Q: How does an antibody grip a surface where greasy side chains sit among acids, amides and exposed loop backbone? It has to bury the former without stranding the latter away from water. The target is a HEPN domain-containing protein from Halobacteria, and the binder is an Fv.

Target: MDNSSIEDTLDAVLAEFRIGSGRPETGLEVDDPALLQLRKSCRMLETVRSLQKQNGYYTVIIEASFASIERSIQFYLRENGYIRDGEFVDHRKVYELGENAALYGTDFKEKLVQLWENNRSRTYYREGVGTEENARLMVDLAEQIHRHILQLASRSHECICSGD

Starting binder: VH: QVQLVQSGAEVKKPGASVKVSCKASGYTFDDYIMHWVRQAPGQGLEWMGRIVPRNGETKYAPRLQDRVTMTRDTSTSTVYMELSSLRSEDTAVYYCARIDFKPTLQNYWGQGTTVTVSS VL: DVVMTQSPLSLPVTLGQPASISCKSSQSLLNLGGNSLLNWFQQRPGQSPRRLIYEASKRDSGVPDRFSGSGSGTDFTLKISRVEAEDVGVYYCMQGVGQRVTFGQGTRLEIK

In silico complex, binder last:
């Protein structure tokens, strides 16, 4: 039994992120920054499918779906040189760069940005509550974007979604 | 005003290399992909490849990928295309072009550089 | 590679009459938003190519409204409603899926 206070736990978390002594996630130990984004997207999709087997969890499913969409777009952007290795790009910029890369046109980009800024903020940070239909549609969107990007990049065989 | 100004005409022998330059002005060089396209006499347009000026990333046409190298110098807003092991069928006009897929942007082409490969 | 096939390759037209050029791709050119990454270019004699149409159907700034594009996915058409003397040249379709470009063979438009 520890004497831990919240402060002690926060210090331990900060130290562990600095040191990184824990075992990294299986399947994410890759040196390719673009491939890493692809595999993070795969893991998020696997997670939401698992949660869909359980009633509820709609807000978490929606959040993981947003994360998967961004990771799929980042994969394409890094694969094609729109983001340098080590370059930080905020969430909104990712969607703008996707249009620059011709992943989508202006109307689609504006809808993605509106979805991210307005509906994610409302659902996760404000008074909005995720519904079953919101979650289902978000997962469908995330999966369709993921598959389409893999086809555009000719990388479908690199996906670790569902093991193959 | 967007301008793409290419280096002058070249005459080369088979087996040599050629390096063509394309200096960009009138826009933010790092923000737009640059393509190279060639056109043999009386023939259609053939895409050679493209370079992303922001980081130097390239993609090349498969049949040229072992002979073509594209580079850029961001300090002079200039892209370069080098084609090695020249053959007579490489005789063509070579264009740099800002071919953009954004709906609001026009495409811009250099004036062309004639490369003649003859024994 | 995506193969772009144009027809006809030679198109003699009487002044003032319509012209139509077909372009077919071996793969879908649709992006995530359902836009087709298909451009039409005009190359007048002795000049660099000029884009006329982007996203299959949208005219570039300064392009006369007698030029129109249609189609989606794999089958595309460029139409000139009333051919004028300055329309002489070669017309190319072009795709850019995956940041890889291919052109059609070109259609030479000539006045009879």
């Amino acid at each position: 039994m520890d004497n831990s206070s919240i402060e002690d736990t926060l210090d331990a978390v900060l130290a562990e992120f600095r040191i990184g002594s824990g075992r990294p996630e299986t399947g994410l130990e890759v040196d390719d920054p673009a491939l890493l984004q692809l595999r993070k997207s795969c893991r998020m999709l696997e997670t939401v499918r698992s949660l869909q087997k359980q009633n509820g969890y709609y807000t978490v499913i929606i959040e993981a779906s947003f994360a998967s969409i961004e990771r799929s777009i980042q994969f394409y952007l890094r694969e094609n040189g729109y983001i340098r290795d080590g370059e930080f790009v905020d969430h909104r910029k990712v969607y703008e760069l996707g249009e620059n890369a011709a992943l989508y046109g202006t109307d689609f980009k504006e809808k993605l940005v509106q979805l991210w800024e307005n509906n994610r903020s409302r659902t996760y940070y404000r008074e909005g509550v995720g519904t079953e239909e919101n979650a289902r549609l978000m997962v469908d969107l995330a999966e369709q974007i993921h598959r389409h990007i893999l086809q555009l990049a000719s990388r479908s065989h690199e996906c670790i979604c569902s093991g193959d | 005003q967007v301008q793409l100004v290419q280096s002058g005409a070249e005459v080369k022998k088979p087996g040599a290399s050629v390096k063509v330059s394309c200096k960009a002005s009138g826009y933010t060089f790092d923000d737009y992909i640059m393509h190279w396209v060639r056109q043999a006499p009386g023939q259609g347009l053939e895409w050679m490849g493209r370079i992303v000026p922001r980081n130097g990333e390239t993609k090349y046409a498969p049949r040229l990928q072992d002979r073509v190298t594209m580079t850029r110098d961001t300090s002079t807003s200039t892209v370069y295309m080098e084609l090695s092991s020249l053959r007579s069928e490489d005789t063509a006009v070579y264009y740099c072009a800002r071919i953009d897929f954004k709906p609001t942007l026009q495409n811009y082409w250099g004036q062309g550089t004639t490369v003649t490969v003859s024994s | 590679d995506v193969v772009m096939t144009q027809s006809p390759l030679s198109l003699p037209v009487t002044l003032g009459q319509p012209a139509s050029i077909s372009c077919k791709s071996s793969q879908s050119l649709l992006n995530l938003g359902g836009n087709s990454l298909l451009n039409w270019f005009q190359q007048r004699p002795g000049q660099s190519p000029r884009r006329l149409i982007y996203e299959a159907s949208k005219r570039d700034s300064g392009v006369p409204d007698r030029f129109s594009g249609s189609g989606s996915g794999t089958d595309f058409t460029l139409k000139i409603s009333r051919v004028e003397a300055e329309d002489v040249g070669v017309y190319y379709c072009m795709q850019g899926v995956g940041q890889r470009v291919t052109f059609g063979q070109g259609t030479r438009l000539e006045i009879k």

A: All structures and binding outcomes here are computed, not measured. Numbering is sequential along each chain; H: and L: mark the binder's heavy and light chains, and target residues have no prefix. Each mutant is built on and compared with the reference, the best design so far.

Q: Does L:N31S tend to improve or spoil binding?

A: It is predicted to spoil it. In CDR-L1, the asparagine rests against L103 and Y104. Serine may be too small to cover them, but the mutant has no reliable pose to confirm that.

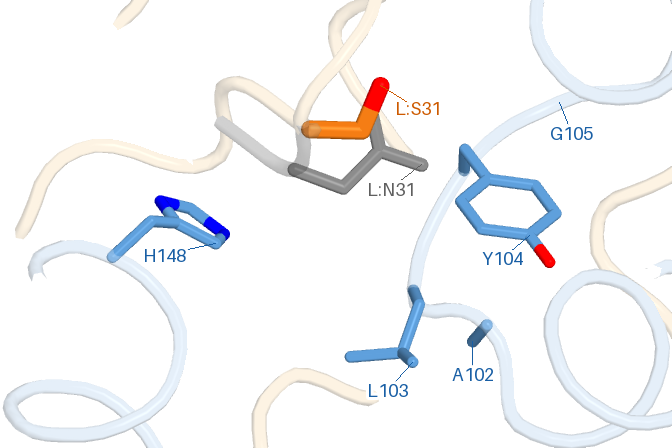
L:N31S near L103 and Y104, with the old side chain gray, the new one orange and target residues blue. These views use one predicted model apiece and draw its polar contacts as dashes; the description keeps to bonds found in a majority of the models.

Q: Would L:Q99I help or hurt the interaction?

A: Hurt, by prediction. This CDR-L3 glutamine lies against Y82 and hydrogen-bonds to it. Isoleucine's side chain cannot make that bond, a plausible cause, though the mutant's placement is uncertain.

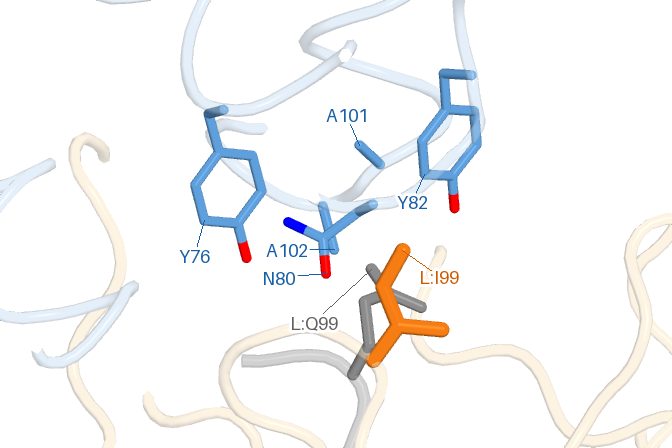
L:Q99I beside N80 and Y82.

Q: Say what H:E57H does to the interaction.

A: It tightens the modelled interaction and becomes the reference. In CDR-H2, glutamate grazes E79 and G81, while histidine grazes D32 and E79. H:V52 gains contact with N80 as H:K59 loses its bond there. Removing a negative charge near target acids probably helps.

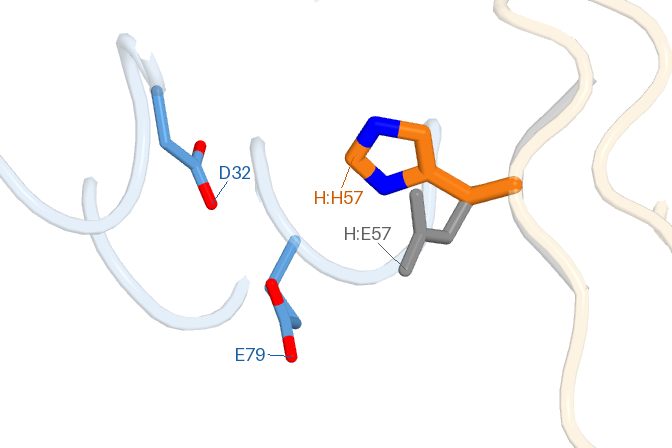
H:E57H near D32 and E79, with the old binder laid onto the new pose.

Q: Which direction does binding move with H:K102Y?

A: Downward, in the prediction. The CDR-H3 lysine hydrogen-bonds to N100, whereas the tyrosine mutant finds no convincing pose. A flexible cation may suit this spot beside E99 better than a rigid ring.

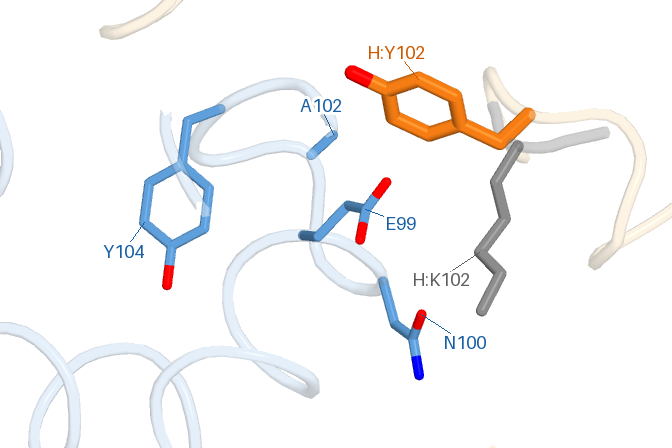
H:K102Y near E99 and N100.

Q: What does L:G98N do to the strength of the complex?

A: It is predicted to strengthen it, and is kept. Glycine in CDR-L3 only brushes Y76 and L152. Asparagine reaches L152 and A153 and hydrogen-bonds to N80, apparently filling unused space. N80 also regains H:K59 while losing H:R50 and H:V52.

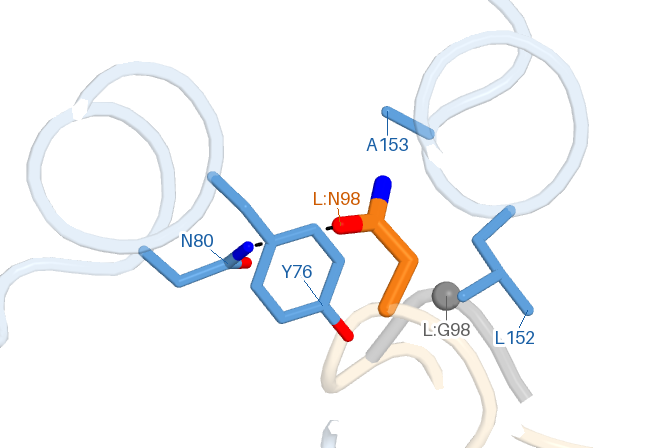
L:G98N among N80, L152 and A153.

Q: Say we engineered L:N31M into the binder. Gain, loss, or no real change?

A: No real change is expected, so asparagine stays. Methionine trades L103 contact and a bond to the A102 backbone for Y104 contact. Elsewhere, bonds to H148 and N80 go and one to A101 appears. Gains and losses seem to cancel.

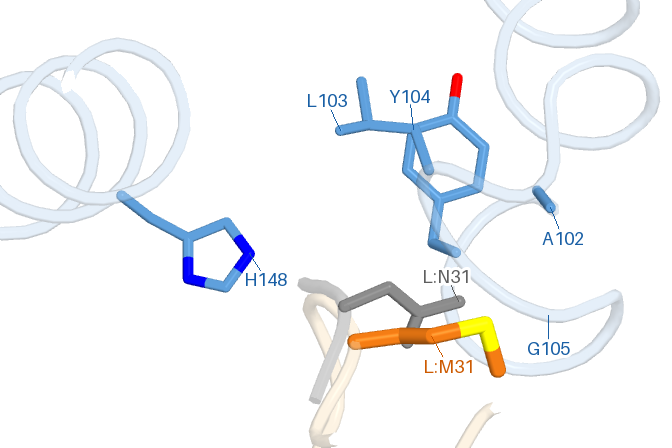
L:N31M near A102, L103 and Y104.

Q: Does L:L32I + L:N98Y tend to improve or spoil binding?

A: The pair spoils predicted binding. Leucine nestles among L103, Y104, F108, I145, H148 and I149. Isoleucine, branching closer to the backbone, keeps the main-chain bond to L103 but misses F108 and I149. Tyrosine meets Q151 and L152 but gives up the N80 bond. Either replacement could be responsible.

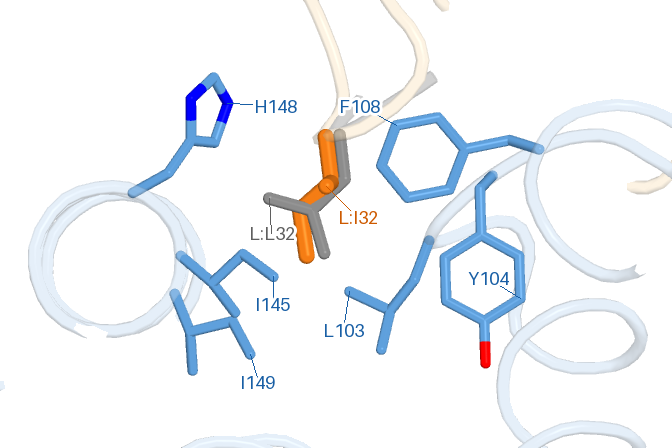
L:L32I among L103, F108, I145 and I149.

Q: Would L:G96F help or hurt?

A: Help, according to the model, and it joins the reference. Glycine at this CDR-L3 position has no lasting target contact, and phenylalanine merely skims A102. The contacts do not explain the gain; the ring might brace the binder's loops.

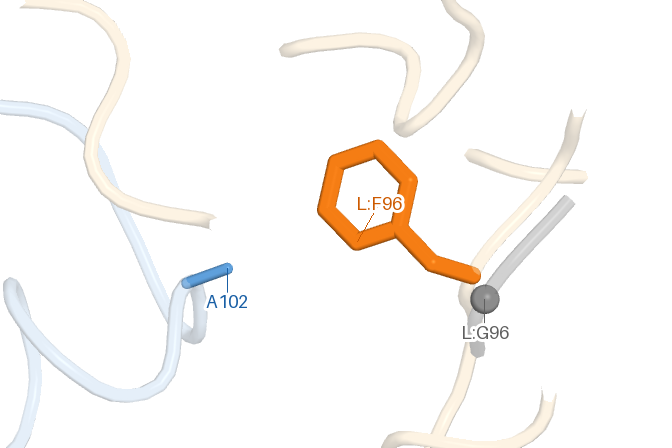
L:G96F near A102.

Q: Say what H:R50L + H:R54Y does to the interaction.

A: It loosens the computed interaction. In CDR-H2, leucine drops the arginine's bond to the N80 backbone. Tyrosine replaces a faint E87 contact, lying against G81 and R84 and bonding to the I83 and R84 backbone. Losing positive charge near acids may outweigh that, but neither replacement is isolated.

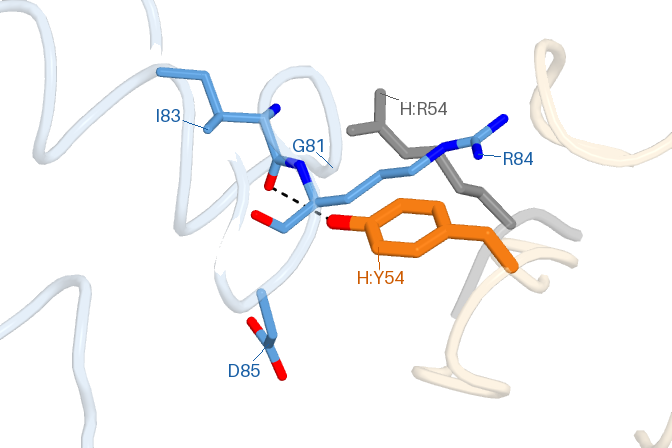
H:R54Y near G81, I83 and R84, with the old binder laid onto the new pose.

Q: Which direction does binding move with H:N55T + L:G33S?

A: Upward, as modelled, and both carry forward. Threonine in CDR-H2 keeps the G81 backbone bond and R84 contact while settling against G81. Serine in CDR-L1 firms up glycine's glancing contacts with Y104 and F108 and bonds to the G105 backbone in place of L:N35. Both seem to fit more closely, so the credit cannot be divided.

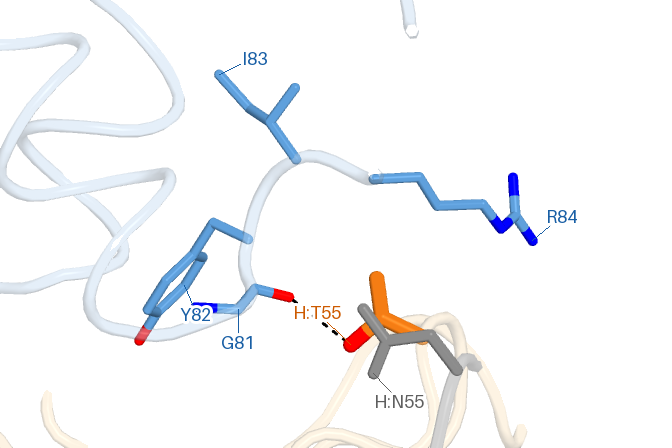
H:N55T beside G81 and R84.

Q: What does H:T55W + L:N31Y do to the strength of the complex?

A: It is predicted to weaken it greatly. Tryptophan leaves G81 for I83, R84 and E87. Tyrosine bonds to the G105 backbone, but the asparagine's bonds to A102 and H148 vanish. One or both large rings may displace closely fitted loops.

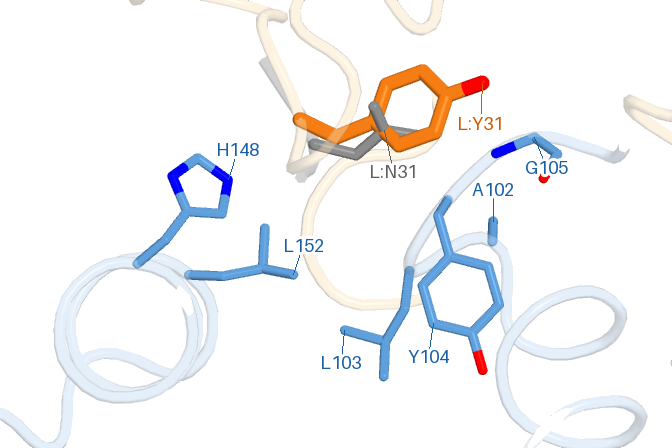
L:N31Y near A102, G105 and H148.

Q: Say we introduced H:K59A. Gain, loss, or no real change?

A: No real change in computed binding, and the reference stands. Alanine loses this CDR-H2 lysine's bond to N80, but H:R50 gains one there, which may compensate.

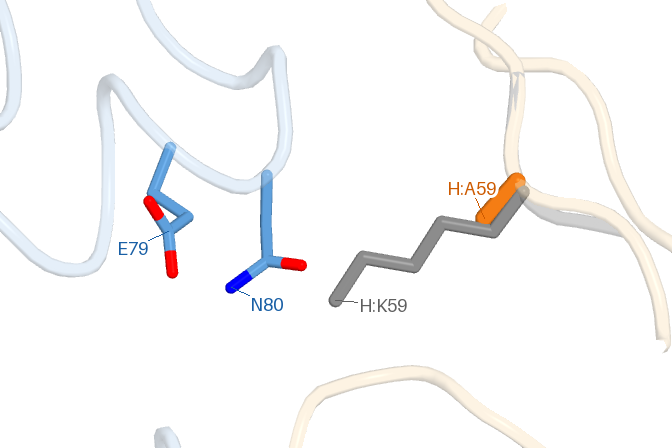
H:K59A near E79 and N80.

Q: Does L:F96R tend to improve or spoil binding?

A: It is expected to spoil it. Where phenylalanine skims A102, arginine also brushes Y82, N100 and A101 without gripping any. L:V97 leaves L152, and L:N31 loses its H148 bond. A charge without a partner may be costly here.

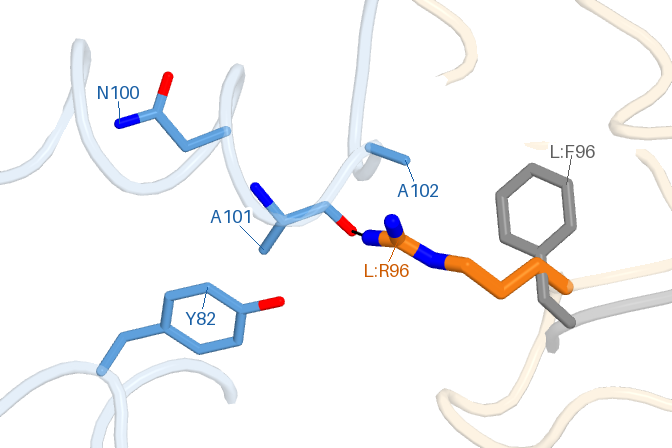
L:F96R near Y82, N100 and A102.

Q: Would H:H57Y + L:S33I help or hurt?

A: Hurt badly, the prediction says. Tyrosine keeps G81 contact but loses N80 and the bond that histidine now makes to the E79 backbone. Isoleucine still meets Y104 and F108 but has no hydroxyl for G105, and L:L32 slips from F108 and I149. Lost hydrogen bonds and extra bulk are likely causes, at either position.

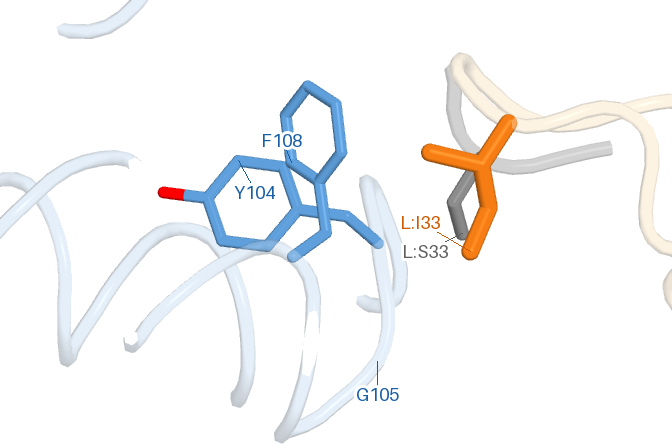
L:S33I beside Y104, G105 and F108.

Q: Say what H:R50G does to the interaction.

A: Nothing notable; the modelled interaction holds, and arginine stays. Its bond to the N80 backbone goes, while H:D31 pairs with K93 and H:Y32 bonds to N100. The earlier setback with H:R50L + H:R54Y therefore probably involves more than losing H:R50.

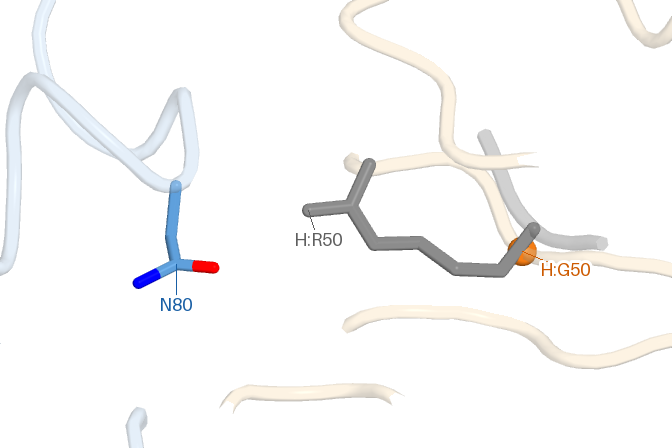
H:R50G near N80.

Q: Which direction does binding move with H:I33P + L:S33D?

A: Downward, by prediction. Proline in CDR-H1 keeps the Y82 contact, and aspartate keeps serine's partners, yet L:L32 loses F108 and its backbone bond to L103. Charge beside aromatic rings or proline's rigidity could be responsible.

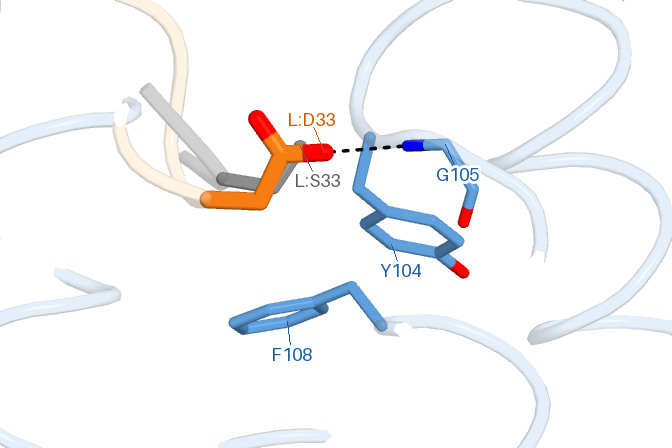
L:S33D beside Y104, G105 and F108.

Q: Which design comes out best overall?

A: The one carrying H:N55T + H:E57H + L:G33S + L:G96F + L:G98N. It is predicted to bind far better than the start, with a confidently modelled interface.

Its sequence: VH: QVQLVQSGAEVKKPGASVKVSCKASGYTFDDYIMHWVRQAPGQGLEWMGRIVPRTGHTKYAPRLQDRVTMTRDTSTSTVYMELSSLRSEDTAVYYCARIDFKPTLQNYWGQGTTVTVSS VL: DVVMTQSPLSLPVTLGQPASISCKSSQSLLNLSGNSLLNWFQQRPGQSPRRLIYEASKRDSGVPDRFSGSGSGTDFTLKISRVEAEDVGVYYCMQFVNQRVTFGQGTRLEIK

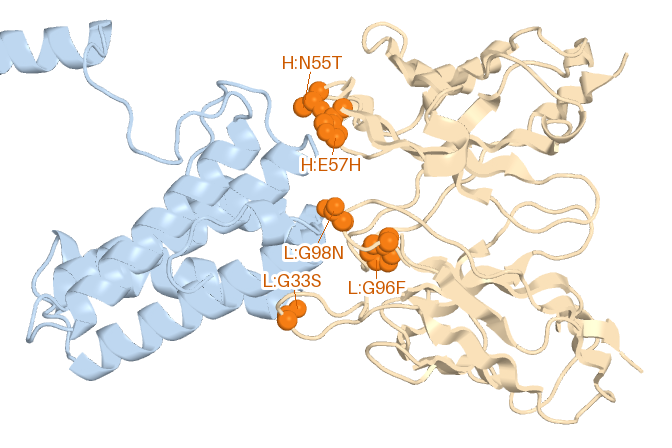
The whole final complex, with the target pale blue, the binder pale orange and side chains that differ from the start as orange spheres.

Q: So what does this target want from a binder?

A: The predictions favor a hydrophobic anchor surrounded by compact hydrogen-bonding groups. Leucine at L:32 fills the patch formed by L103, Y104, F108, I145, H148 and I149. It is flanked by serine at L:33 and asparagine at L:31, where methionine is tolerated. In CDR-L3, they favor amides at L:98 and L:99 for N80 and Y82, and phenylalanine over glycine or arginine at L:96.

On the heavy chain, they favor histidine over glutamate at H:57 near E79, a small polar residue at H:55 against G81, and lysine at H:102, which forms a salt bridge with E99 in the final model. H:R54 likewise pairs with E87, while H:R50 and H:K59 each appear individually dispensable.

The predictions disfavor serine at L:31, isoleucine at L:99 and tyrosine at H:102. They also caution against large rings at H:54, H:55, H:57, L:31 and L:98, and against disturbing L:L32 or putting bulk or charge at L:33, although that evidence comes only from paired replacements.